A tryptophan on a beta strand, with a run of tyrosines on another strand close by, marks the binding site on this target, a DNA/RNA non-specific endonuclease from Alistipes putredinis. The binder is a nanobody of 122 residues. Every structure and outcome here is computed: a model's assessment of the interface decides how each mutant fares, and nothing is measured in the lab.

The target sequence, which may be one domain of the protein: MITYIKPAKDTKNCPVPNYYYKVLLKVKREASGKISSASTVGVWLPHRVYSGESYQSYTKSVAEIEALTGYNFFANLPADIQAAAEQNSNWNTFASF

The starting nanobody: QVQLVESGGGVVQAGGSLRLSCAASGSIFSLANTAWYRQAPGNVRRLVAAITSKNGRTNYEDSVRGRFTISRDNAENTVSLQMNSLKPEDTAIYYCNVVLIGGHGGGATESWGQGTQVTVSS

Computed backbone of the complex, before any changes:
């Protein structure tokens, strides 16, 4: 199951953005509903539109995006699962999860 | 648009210290998060250290933790990187980075300096 989380809006009197970022989450669950593992990846996209390009060319780890933004994404995950998952910057690791 | 100028790079022997400085132009520097990146020959540019504007929270790559210190001075519009116990592996071009968070949909305004060379001889 793929869950996409868009960062909270923070807009007053800001310059025009030249980048956008997104953070992506997949979780695996046991039959009980308990989260057993997670995979994440972030993207740091230039503002311009790139026909034929994909997110996999612009990945960063969620941990790096947190360092740049100051946000704590996916804070509702179990802490050990969150910490391990947020180090991933590889699109194929995320996509194959 | 924020313009960034790095200084303080140079050649130093292993075990030595350097202090990098990044001077920013622009009235919104005090609102922006700041970082230092580095790029060794043949490698991608990687985050070294970051410091947020709001609460001064720092983040460091593991290989520099305890040796490097990022700091900012809003009165001077500068971000600095104190680099101690330098190793040959720290040789790279160091880039100042500024990110202002804002706009709809997770927008950011990111600016880079031109870089300053740090060379650590054995």
């Amino acid at each position: 199951m793929i869950t996409y989380i868009k960062p909270a809006k923070d807009t007053k009197n800001c310059p025009v953005p030249n980048y956008y970022y997104k953070v992506l989450l997949k979780v695996k669950r046991e039959a009980s509903g308990k989260i057993s593992s997670a995979s994440t990846v972030g993207v740091w996209l230039p503002h311009r539109v790139y026909s034929g390009e994909s997110y996999q060319s612009y990945t960063k780890s969620v941990a790096e995006i947190e360092a740049l933004t100051g946000y704590n994404f996916f804070a509702n995950l179990p802490a050990d699962i969150q910490a391990a998952a947020e180090q991933n910057s590889n699109w194929n690791t995320f996509a194959s999860f | 648009q924020v313009q960034l100028v790095e200084s303080g790079g140079g050649v130093v022997q292993a075990g030595g210290s350097l202090r990098l400085s990044c001077a920013a132009s622009g009235s919104i520097f005090s609102l922006a998060n700041t970082a230092w990146y580095r790029q060794a020959p043949g490698n991608v540019r990687r985050l070294v250290a970051a410091i947020t504007s709001k609460n001064g929270r720092t983040n460091y790559e593991d290989s520099v933790r305890g040796r490097f210190t990022i700091s900012r001075d809003n009165a001077e519009n500068t971000v600095s990187l104190q680099m101690n116990s330098l190793k040959p592996e720290d040789t790279a071009i160091y880039y100042c980075n500024v990110v202002l968070i804002g706009g709809h949909g997770g927008g950011a305004t990111e600016s880079w300096g031109q870089g300053t060379q740090v060379t650590v001889s054995s």

Numbering runs sequentially along each chain, with no antibody scheme. That tryptophan is the target's Trp44, and the starting nanobody's CDR3 lies against it, pairing backbone to backbone with the target's strand from Asn18 to Tyr21. CDR1, CDR2 and the framework meet a target helix carrying Glu64, Ala67, Leu68 and Thr69. Each mutant is built on the running best and compared with it.

## Gly107Leu

Provided Gly107Leu is the only swap, the binder's predicted hold on the target stays about the same. The glycine, in CDR3, only grazes the target's Pro17, Tyr19, Tyr20 and Tyr21. Leucine rests against Tyr20, so there is room for a side chain, but this hydrophobic contact brings no clear gain. The starting design remains the running best.

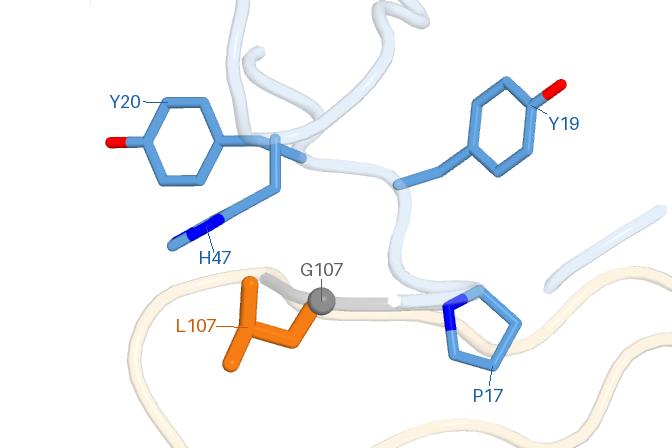
Gly107Leu, with the old residue in gray, the new side chain in orange and the target's Pro17, Tyr19, Tyr20 and His47 in blue. Each close-up shows one of several predicted models, with close polar atoms joined by dashes; the text goes by what most predictions agree on, which may be fewer bonds.

## Leu31Arg and Gly107Ile

According to the prediction, Leu31Arg with Gly107Ile makes the binder better at holding the target. Position 31, in CDR1, has no lasting contact with the target as either leucine or arginine. Ile107 settles against the target's Pro17 and Tyr20, ring surfaces that suit a branched hydrocarbon. That is a plausible source of the gain, but the swaps arrive together and neither can take the credit. Both enter the running best.

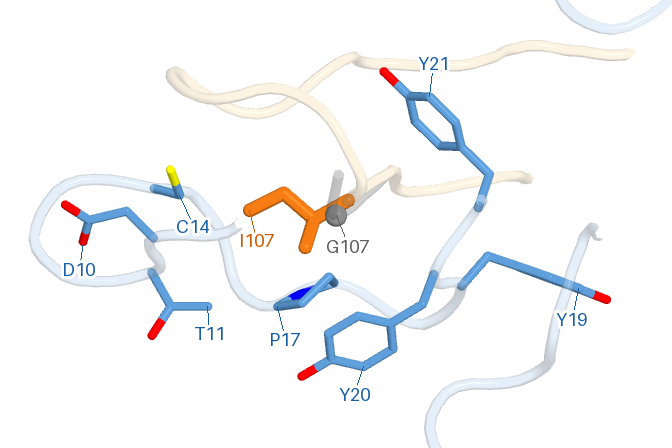
Gly107Ile among the target's Asp10, Thr11, Cys14, Pro17, Tyr19, Tyr20 and Tyr21.

## Gly103Glu

With Gly103Glu, the binder is expected to bind about as tightly as before. This CDR3 position makes no consistent contact with the target before or after, so the new negative charge probably just sits in solvent. The swap is not kept.

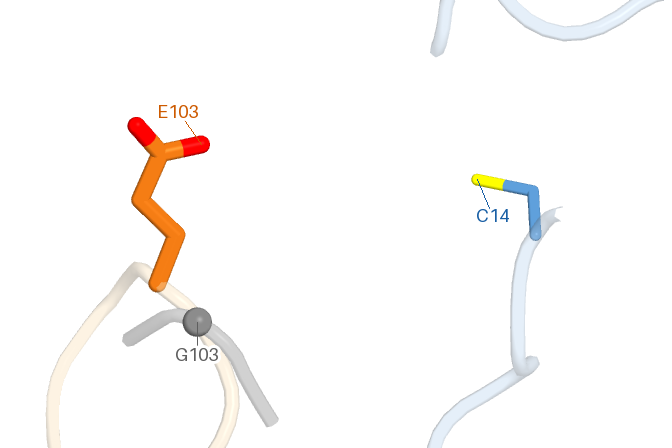
Gly103Glu near the target's Cys14.

## Ala108Val

Once Ala108Val is in place, the binder's modelled hold on the target tightens. The alanine, in CDR3, forms backbone hydrogen bonds with the target's Asn18 and Tyr19 and lies against Tyr21 and Trp44. Valine merely brushes Tyr19, because the pose shifts and its neighbors take over the pairing: the binder's Gly105 bonds to the backbone of Tyr21, while Ile107 bonds to the backbone of Tyr19 and leans on that residue.

Elsewhere, the binder's Asn33, Tyr37 and Leu100 let go of the target's Thr69, Leu68 and Pro15, respectively. Valine favors an extended backbone, which may suit a loop lying along a strand, but the contacts alone do not explain the gain. Val108 joins the running best.

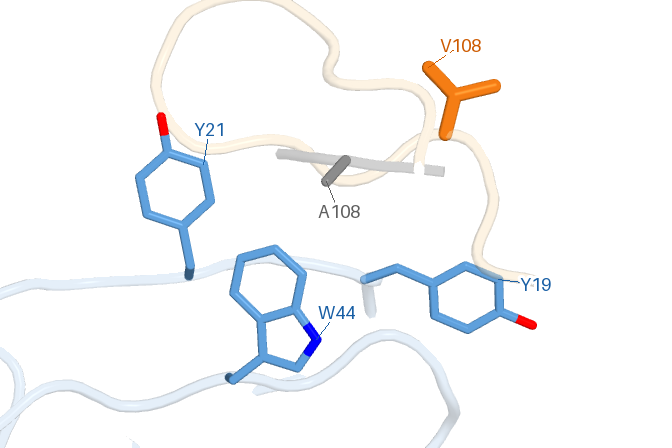
Ala108Val with the target's Tyr19, Tyr21 and Trp44.

## Thr52Trp

The prediction has Thr52Trp making the binder far worse at holding the target. The threonine, in CDR2, sits just within reach of the target's Ala67 and Gly70. With tryptophan, the model cannot place the binder reliably, probably because the large indole ring has no room at the end of the helix. Thr52 stays.

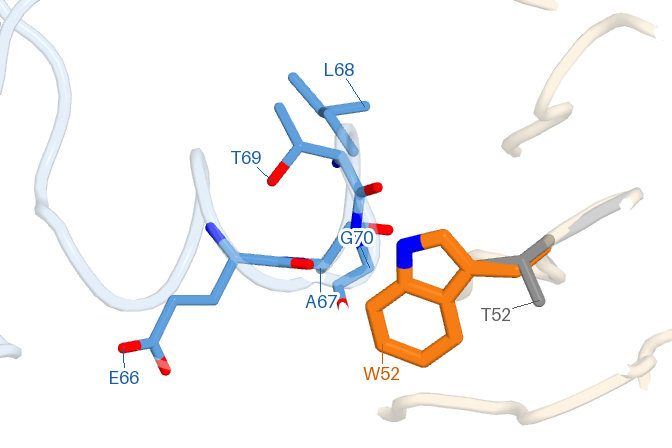
Thr52Trp laid onto the earlier design's pose, beside the target's Glu66, Ala67, Leu68, Thr69 and Gly70.

## Asn33Tyr

With Asn33Tyr, the binder is expected to bind much less tightly. The asparagine, in CDR1, hydrogen-bonds to the backbone of the target's Leu68, and a short amide is well suited to the carbonyls exposed where a helix ends. Tyrosine carries its polar group much farther out, on a rigid ring that likely crowds the helix. No convincing pose emerges, and the swap is dropped.

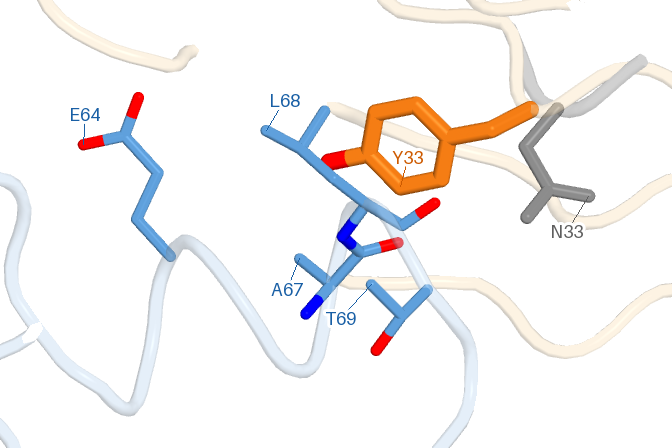
Asn33Tyr laid onto the earlier design's pose, with the target's Glu64, Ala67, Leu68 and Thr69.

## Ala35Met

When Ala35Met is present, the binder's predicted hold loosens sharply. This CDR1 alanine makes only glancing contact with the target's Leu68. Methionine is a chemically reasonable partner for leucine, yet the model finds no dependable way to dock the mutant. A light contact need not mean there is space to fill. Ala35 stays.

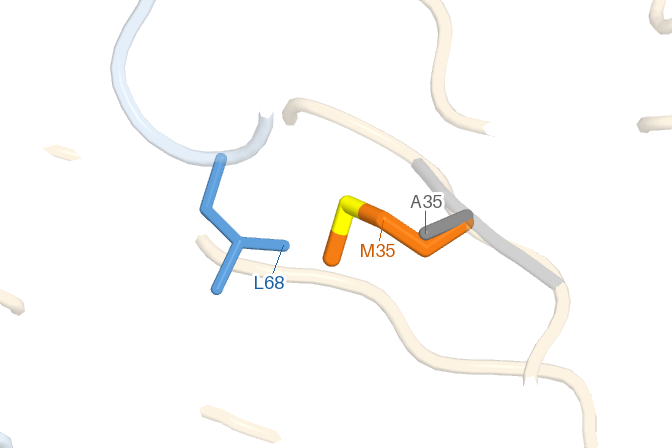
Ala35Met laid onto the earlier design's pose, next to the target's Leu68.

## Asn33Tyr and Thr52Val

According to the prediction, Asn33Tyr with Thr52Val leaves the binder far worse at holding the target. Asn33 bonds to the backbone of the target's Leu68 and Thr52 skims Ala67 and Gly70, whereas the mutant has no trustworthy pose. Asn33Tyr does the same on its own, so this says little about valine, which is close to threonine in size. Neither swap is kept.

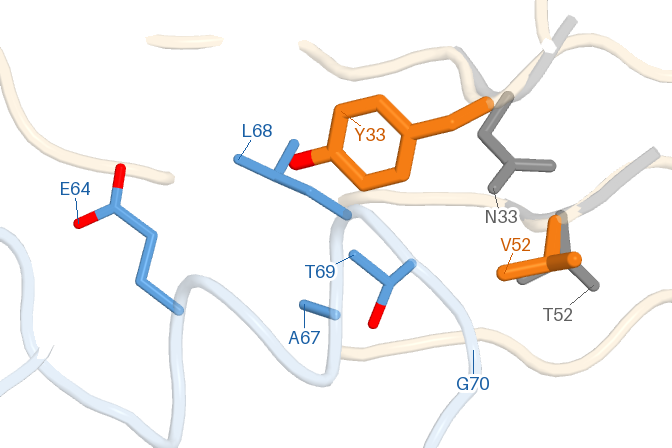
Asn33Tyr and Thr52Val laid onto the earlier design's pose, with the target's Glu64, Ala67, Leu68, Thr69 and Gly70.

## Glu110Phe

With Glu110Phe, the binder is expected to bind less tightly. The CDR3 glutamate hydrogen-bonds to the target's Trp44 and lies against both it and Pro46. Phenylalanine's ring cannot accept that bond, and it finds no stable contact of its own.

The pose shifts, bringing the binder's Leu100 onto the target's Pro15 and Ile101 onto Tyr71. Ile107 gains a backbone bond to the target's Asn18 but leaves Tyr20 and Pro46. Trp44 seems to want a polar partner here, and Glu110 stays.

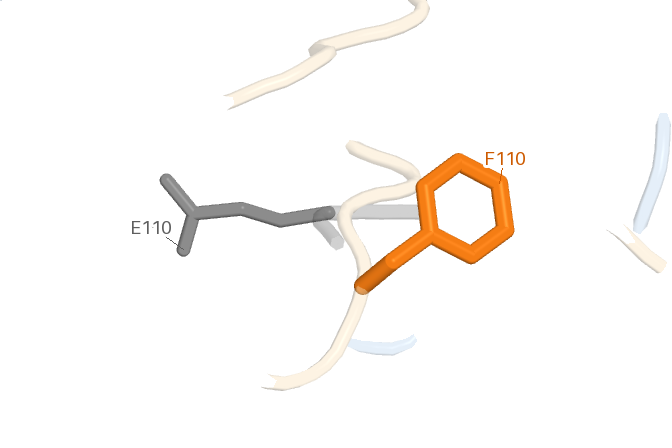
Glu110Phe, with the old binder laid onto the new pose and no target residue close enough to be drawn.

## Ile101Leu

With Ile101Leu present, the binder's computed hold is essentially unchanged. The CDR3 isoleucine touches the target's Tyr21 and Thr69. Leucine keeps only Thr69, while the binder's Tyr37 regains the target's Leu68. The two similar side chains appear to make an even trade, and the running best keeps Ile101.

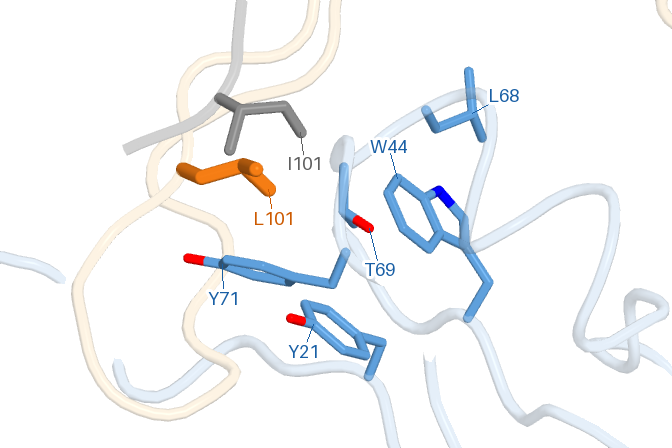
Ile101Leu among the target's Tyr21, Trp44, Leu68, Thr69 and Tyr71.

## Asn59Tyr

In the prediction, Asn59Tyr makes the binder worse at holding the target. Both residues at this CDR2 position rest on the target's Ala67, so the contacts do not account for the loss. A lone methyl group may simply offer too little surface to repay a large ring. Asn59 stays.

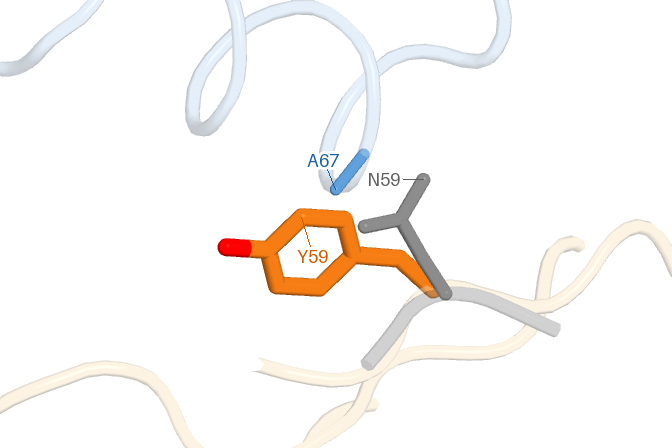
Asn59Tyr beside the target's Ala67.

## Gly105Pro

With Gly105Pro, the binder should bind about as tightly, by the model's estimate. The CDR3 glycine pairs with the backbone of the target's Tyr21. Proline, which has no backbone NH, loses touch with the target, and the binder's Gly106 picks up the bond as the pose shifts.

The binder's Ile107 gives up the target's Tyr19 and Tyr21, while Asn33 regains Thr69 and Tyr37 regains Leu68. The loop seems to have two comparable ways of lying along the strand. The swap is not carried forward.

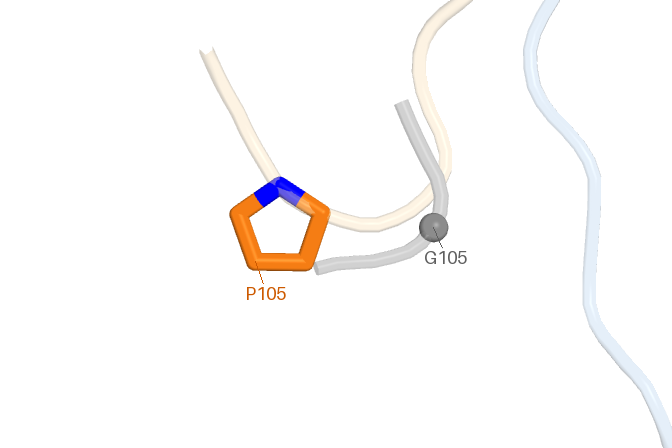
Gly105Pro, with the old binder laid onto the new pose and no target residue near enough to show.

## Gly105Val

Given Gly105Val, the binder's predicted hold stays about level. Valine loses glycine's backbone bond to the target's Tyr21 and only grazes Tyr21 and Tyr71. The binder rearranges much as it does with proline: Gly106 takes the bond, Asn33 and Tyr37 recover their helix contacts, and Ile107 leaves the target's Tyr19 and Tyr20. Gains and losses apparently cancel, and Gly105 stays.

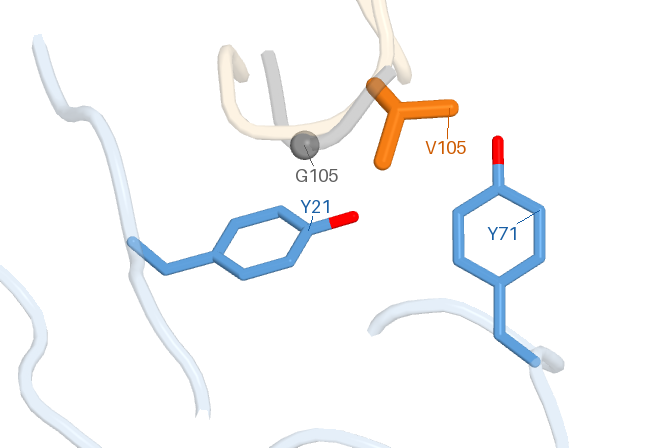
Gly105Val near the target's Tyr21 and Tyr71, with the old binder laid onto the new pose.

## Ala50Leu

According to the prediction, Ala50Leu makes the binder much worse at holding the target. The CDR2 alanine sits against the target's Ala67, and two such small residues allow a very close approach. Leucine probably pushes the helix away, as the model no longer settles on a pose. The swap is discarded.

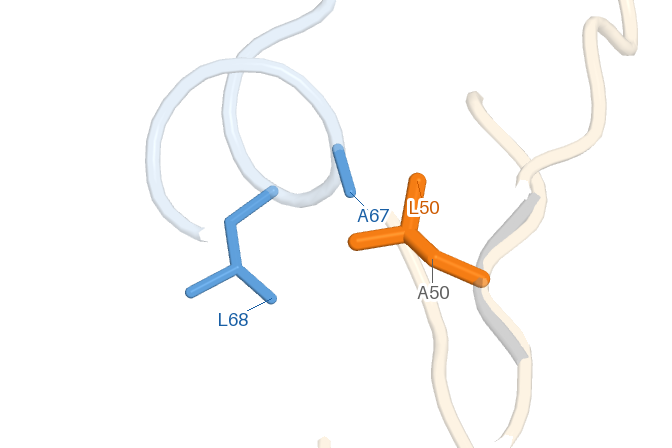
Ala50Leu laid onto the earlier design's pose, with the target's Ala67 and Leu68.

## Val99Pro

With Val99Pro, the binder is expected to bind far less tightly. Val99, early in CDR3, presses against the target's Trp44, and the mutant cannot be placed with confidence. Proline restricts the backbone and removes its NH, so it may distort the base of the loop as well as disturb that packing. Val99 stays.

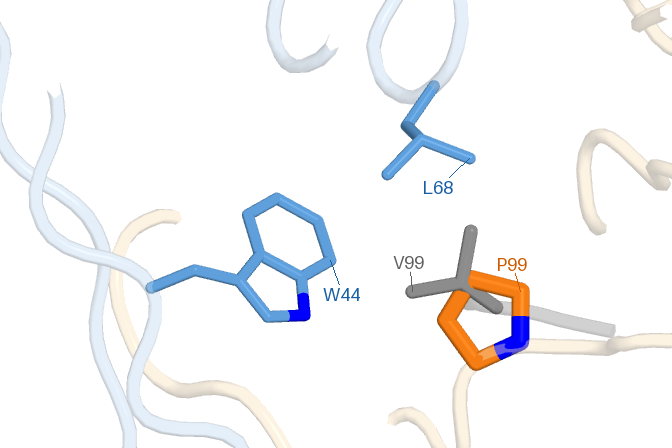
Val99Pro laid onto the earlier design's pose, with the target's Trp44 and Leu68.

## Asn33Ser and Gly105Phe

When Asn33Ser and Gly105Phe are both present, the binder's modelled hold loosens. Serine preserves the hydrogen bond to the backbone of the target's Leu68. Phe105 trades the backbone bond with Tyr21 for a nonpolar patch on the target made of Tyr4, Ile5, Pro7 and Phe73.

In the shifted pose, the binder's Gly106 bonds to the target's Tyr21, Leu100 meets Pro15, and Ile107 moves from Tyr19 and Tyr20 to Pro17. The contacts do not show which swap is responsible, and neither is kept.

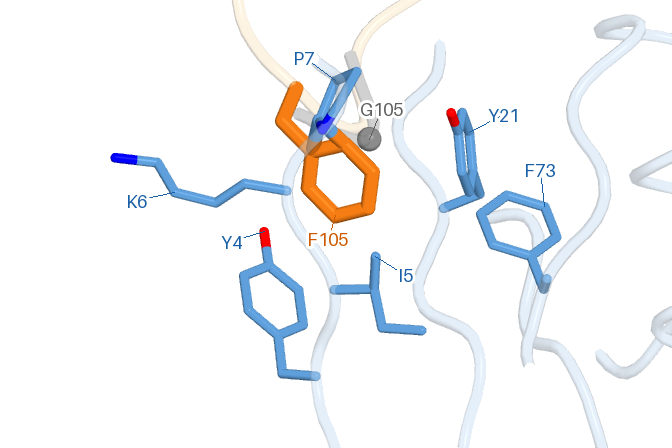
Gly105Phe among the target's Tyr4, Ile5, Lys6, Pro7, Tyr21 and Phe73, with the old binder laid onto the new pose.

## Val99Ile and Ile101His

The prediction is that Val99Ile with Ile101His makes the binder far worse at holding the target. Ile99 keeps the target's Trp44 and adds Leu68. His101 keeps Tyr21 and Thr69, adds Tyr71 and hydrogen-bonds to Tyr21. The pose shifts, passing the strand pairing from the binder's Gly105 and Ile107 to Gly106 and Val108.

These richer contacts do not explain the loss. Crowding at 99 or partial burial of a polar ring at 101 could contribute, but the two cannot be separated. Both swaps are dropped.

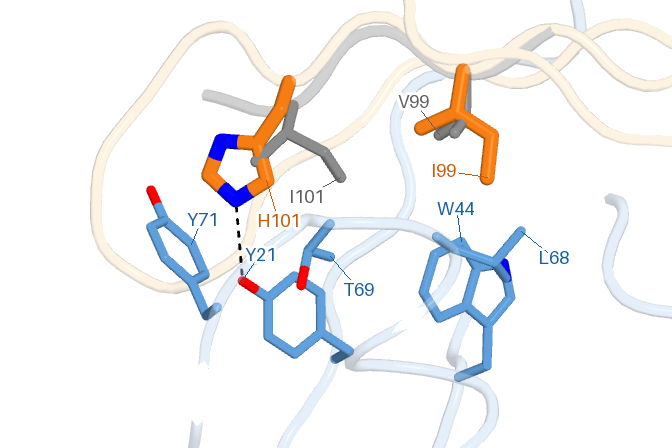
Val99Ile and Ile101His with the target's Tyr21, Trp44, Leu68, Thr69 and Tyr71, the old binder laid onto the new pose.

## Ile107Ser

With Ile107Ser, the binder is expected to bind more tightly. The isoleucine bonds to the backbone of the target's Tyr19 and touches Tyr19, Tyr20, Tyr21, Trp44 and Pro46, whereas serine rests only on Pro17. As the pose shifts, the binder's Gly106 replaces Gly105 in pairing with Tyr21 and Glu110 leaves Pro46, while Asn33 and Tyr37 return to the target's Thr69 and Leu68.

Serine may let Val108 sit well on the strand while the helix contacts are restored. Similar shifts accompany the swaps at 105 without a gain, so this is at best a partial explanation. Ser107 enters the running best.

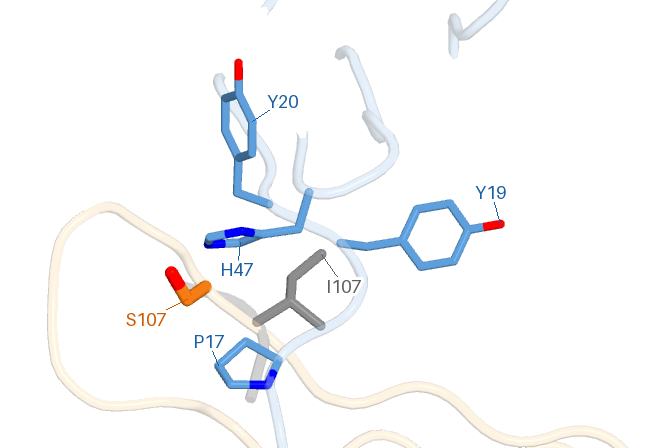
Ile107Ser with the target's Pro17, Tyr19, Tyr20 and His47, the old binder laid onto the new pose.

## The resulting design

The best design overall carries Leu31Arg, Gly107Ser and Ala108Val. It is predicted to bind far better than the starting nanobody, with moderate confidence in the modelled interface.

Its sequence: QVQLVESGGGVVQAGGSLRLSCAASGSIFSRANTAWYRQAPGNVRRLVAAITSKNGRTNYEDSVRGRFTISRDNAENTVSLQMNSLKPEDTAIYYCNVVLIGGHGGSVTESWGQGTQVTVSS

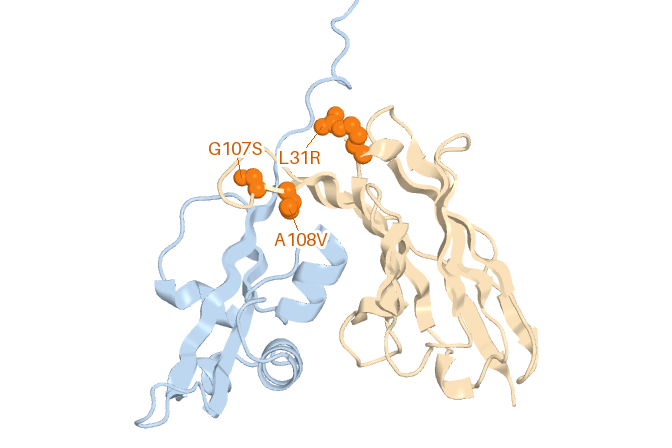
The whole final complex, with the target in pale blue, the binder in pale orange and the side chains that differ from the start as orange spheres.

## What this target wants

Along the target's strand, the predictions favor a CDR3 that pairs through its backbone, with Gly106 on the target's Tyr21 and Val108 on Asn18 and Tyr19. Valine at 108 also nestles among the target's Tyr19, Tyr21 and Trp44, and alongside it serine at 107 does better than isoleucine. The target's Trp44 is served by a compact hydrophobic residue at binder position 99 and a hydrogen-bond acceptor at 110, where proline and phenylalanine, respectively, fare poorly. Binder position 101 takes isoleucine or leucine, and 103 and 105 tolerate the single swaps tried.

Against the helix, the predictions favor small side chains on the binder: a short hydrogen-bond donor at 33 for the backbone of the target's Leu68 and Thr69, alanine at 35 and 50, threonine at 52 and asparagine at 59. The framework's Tyr37 and Leu47, never varied here, meet the target's Glu64. The main thing to avoid is added bulk on this face, since every mutant that enlarges one of those small residues is predicted to bind less well, most of them by a wide margin.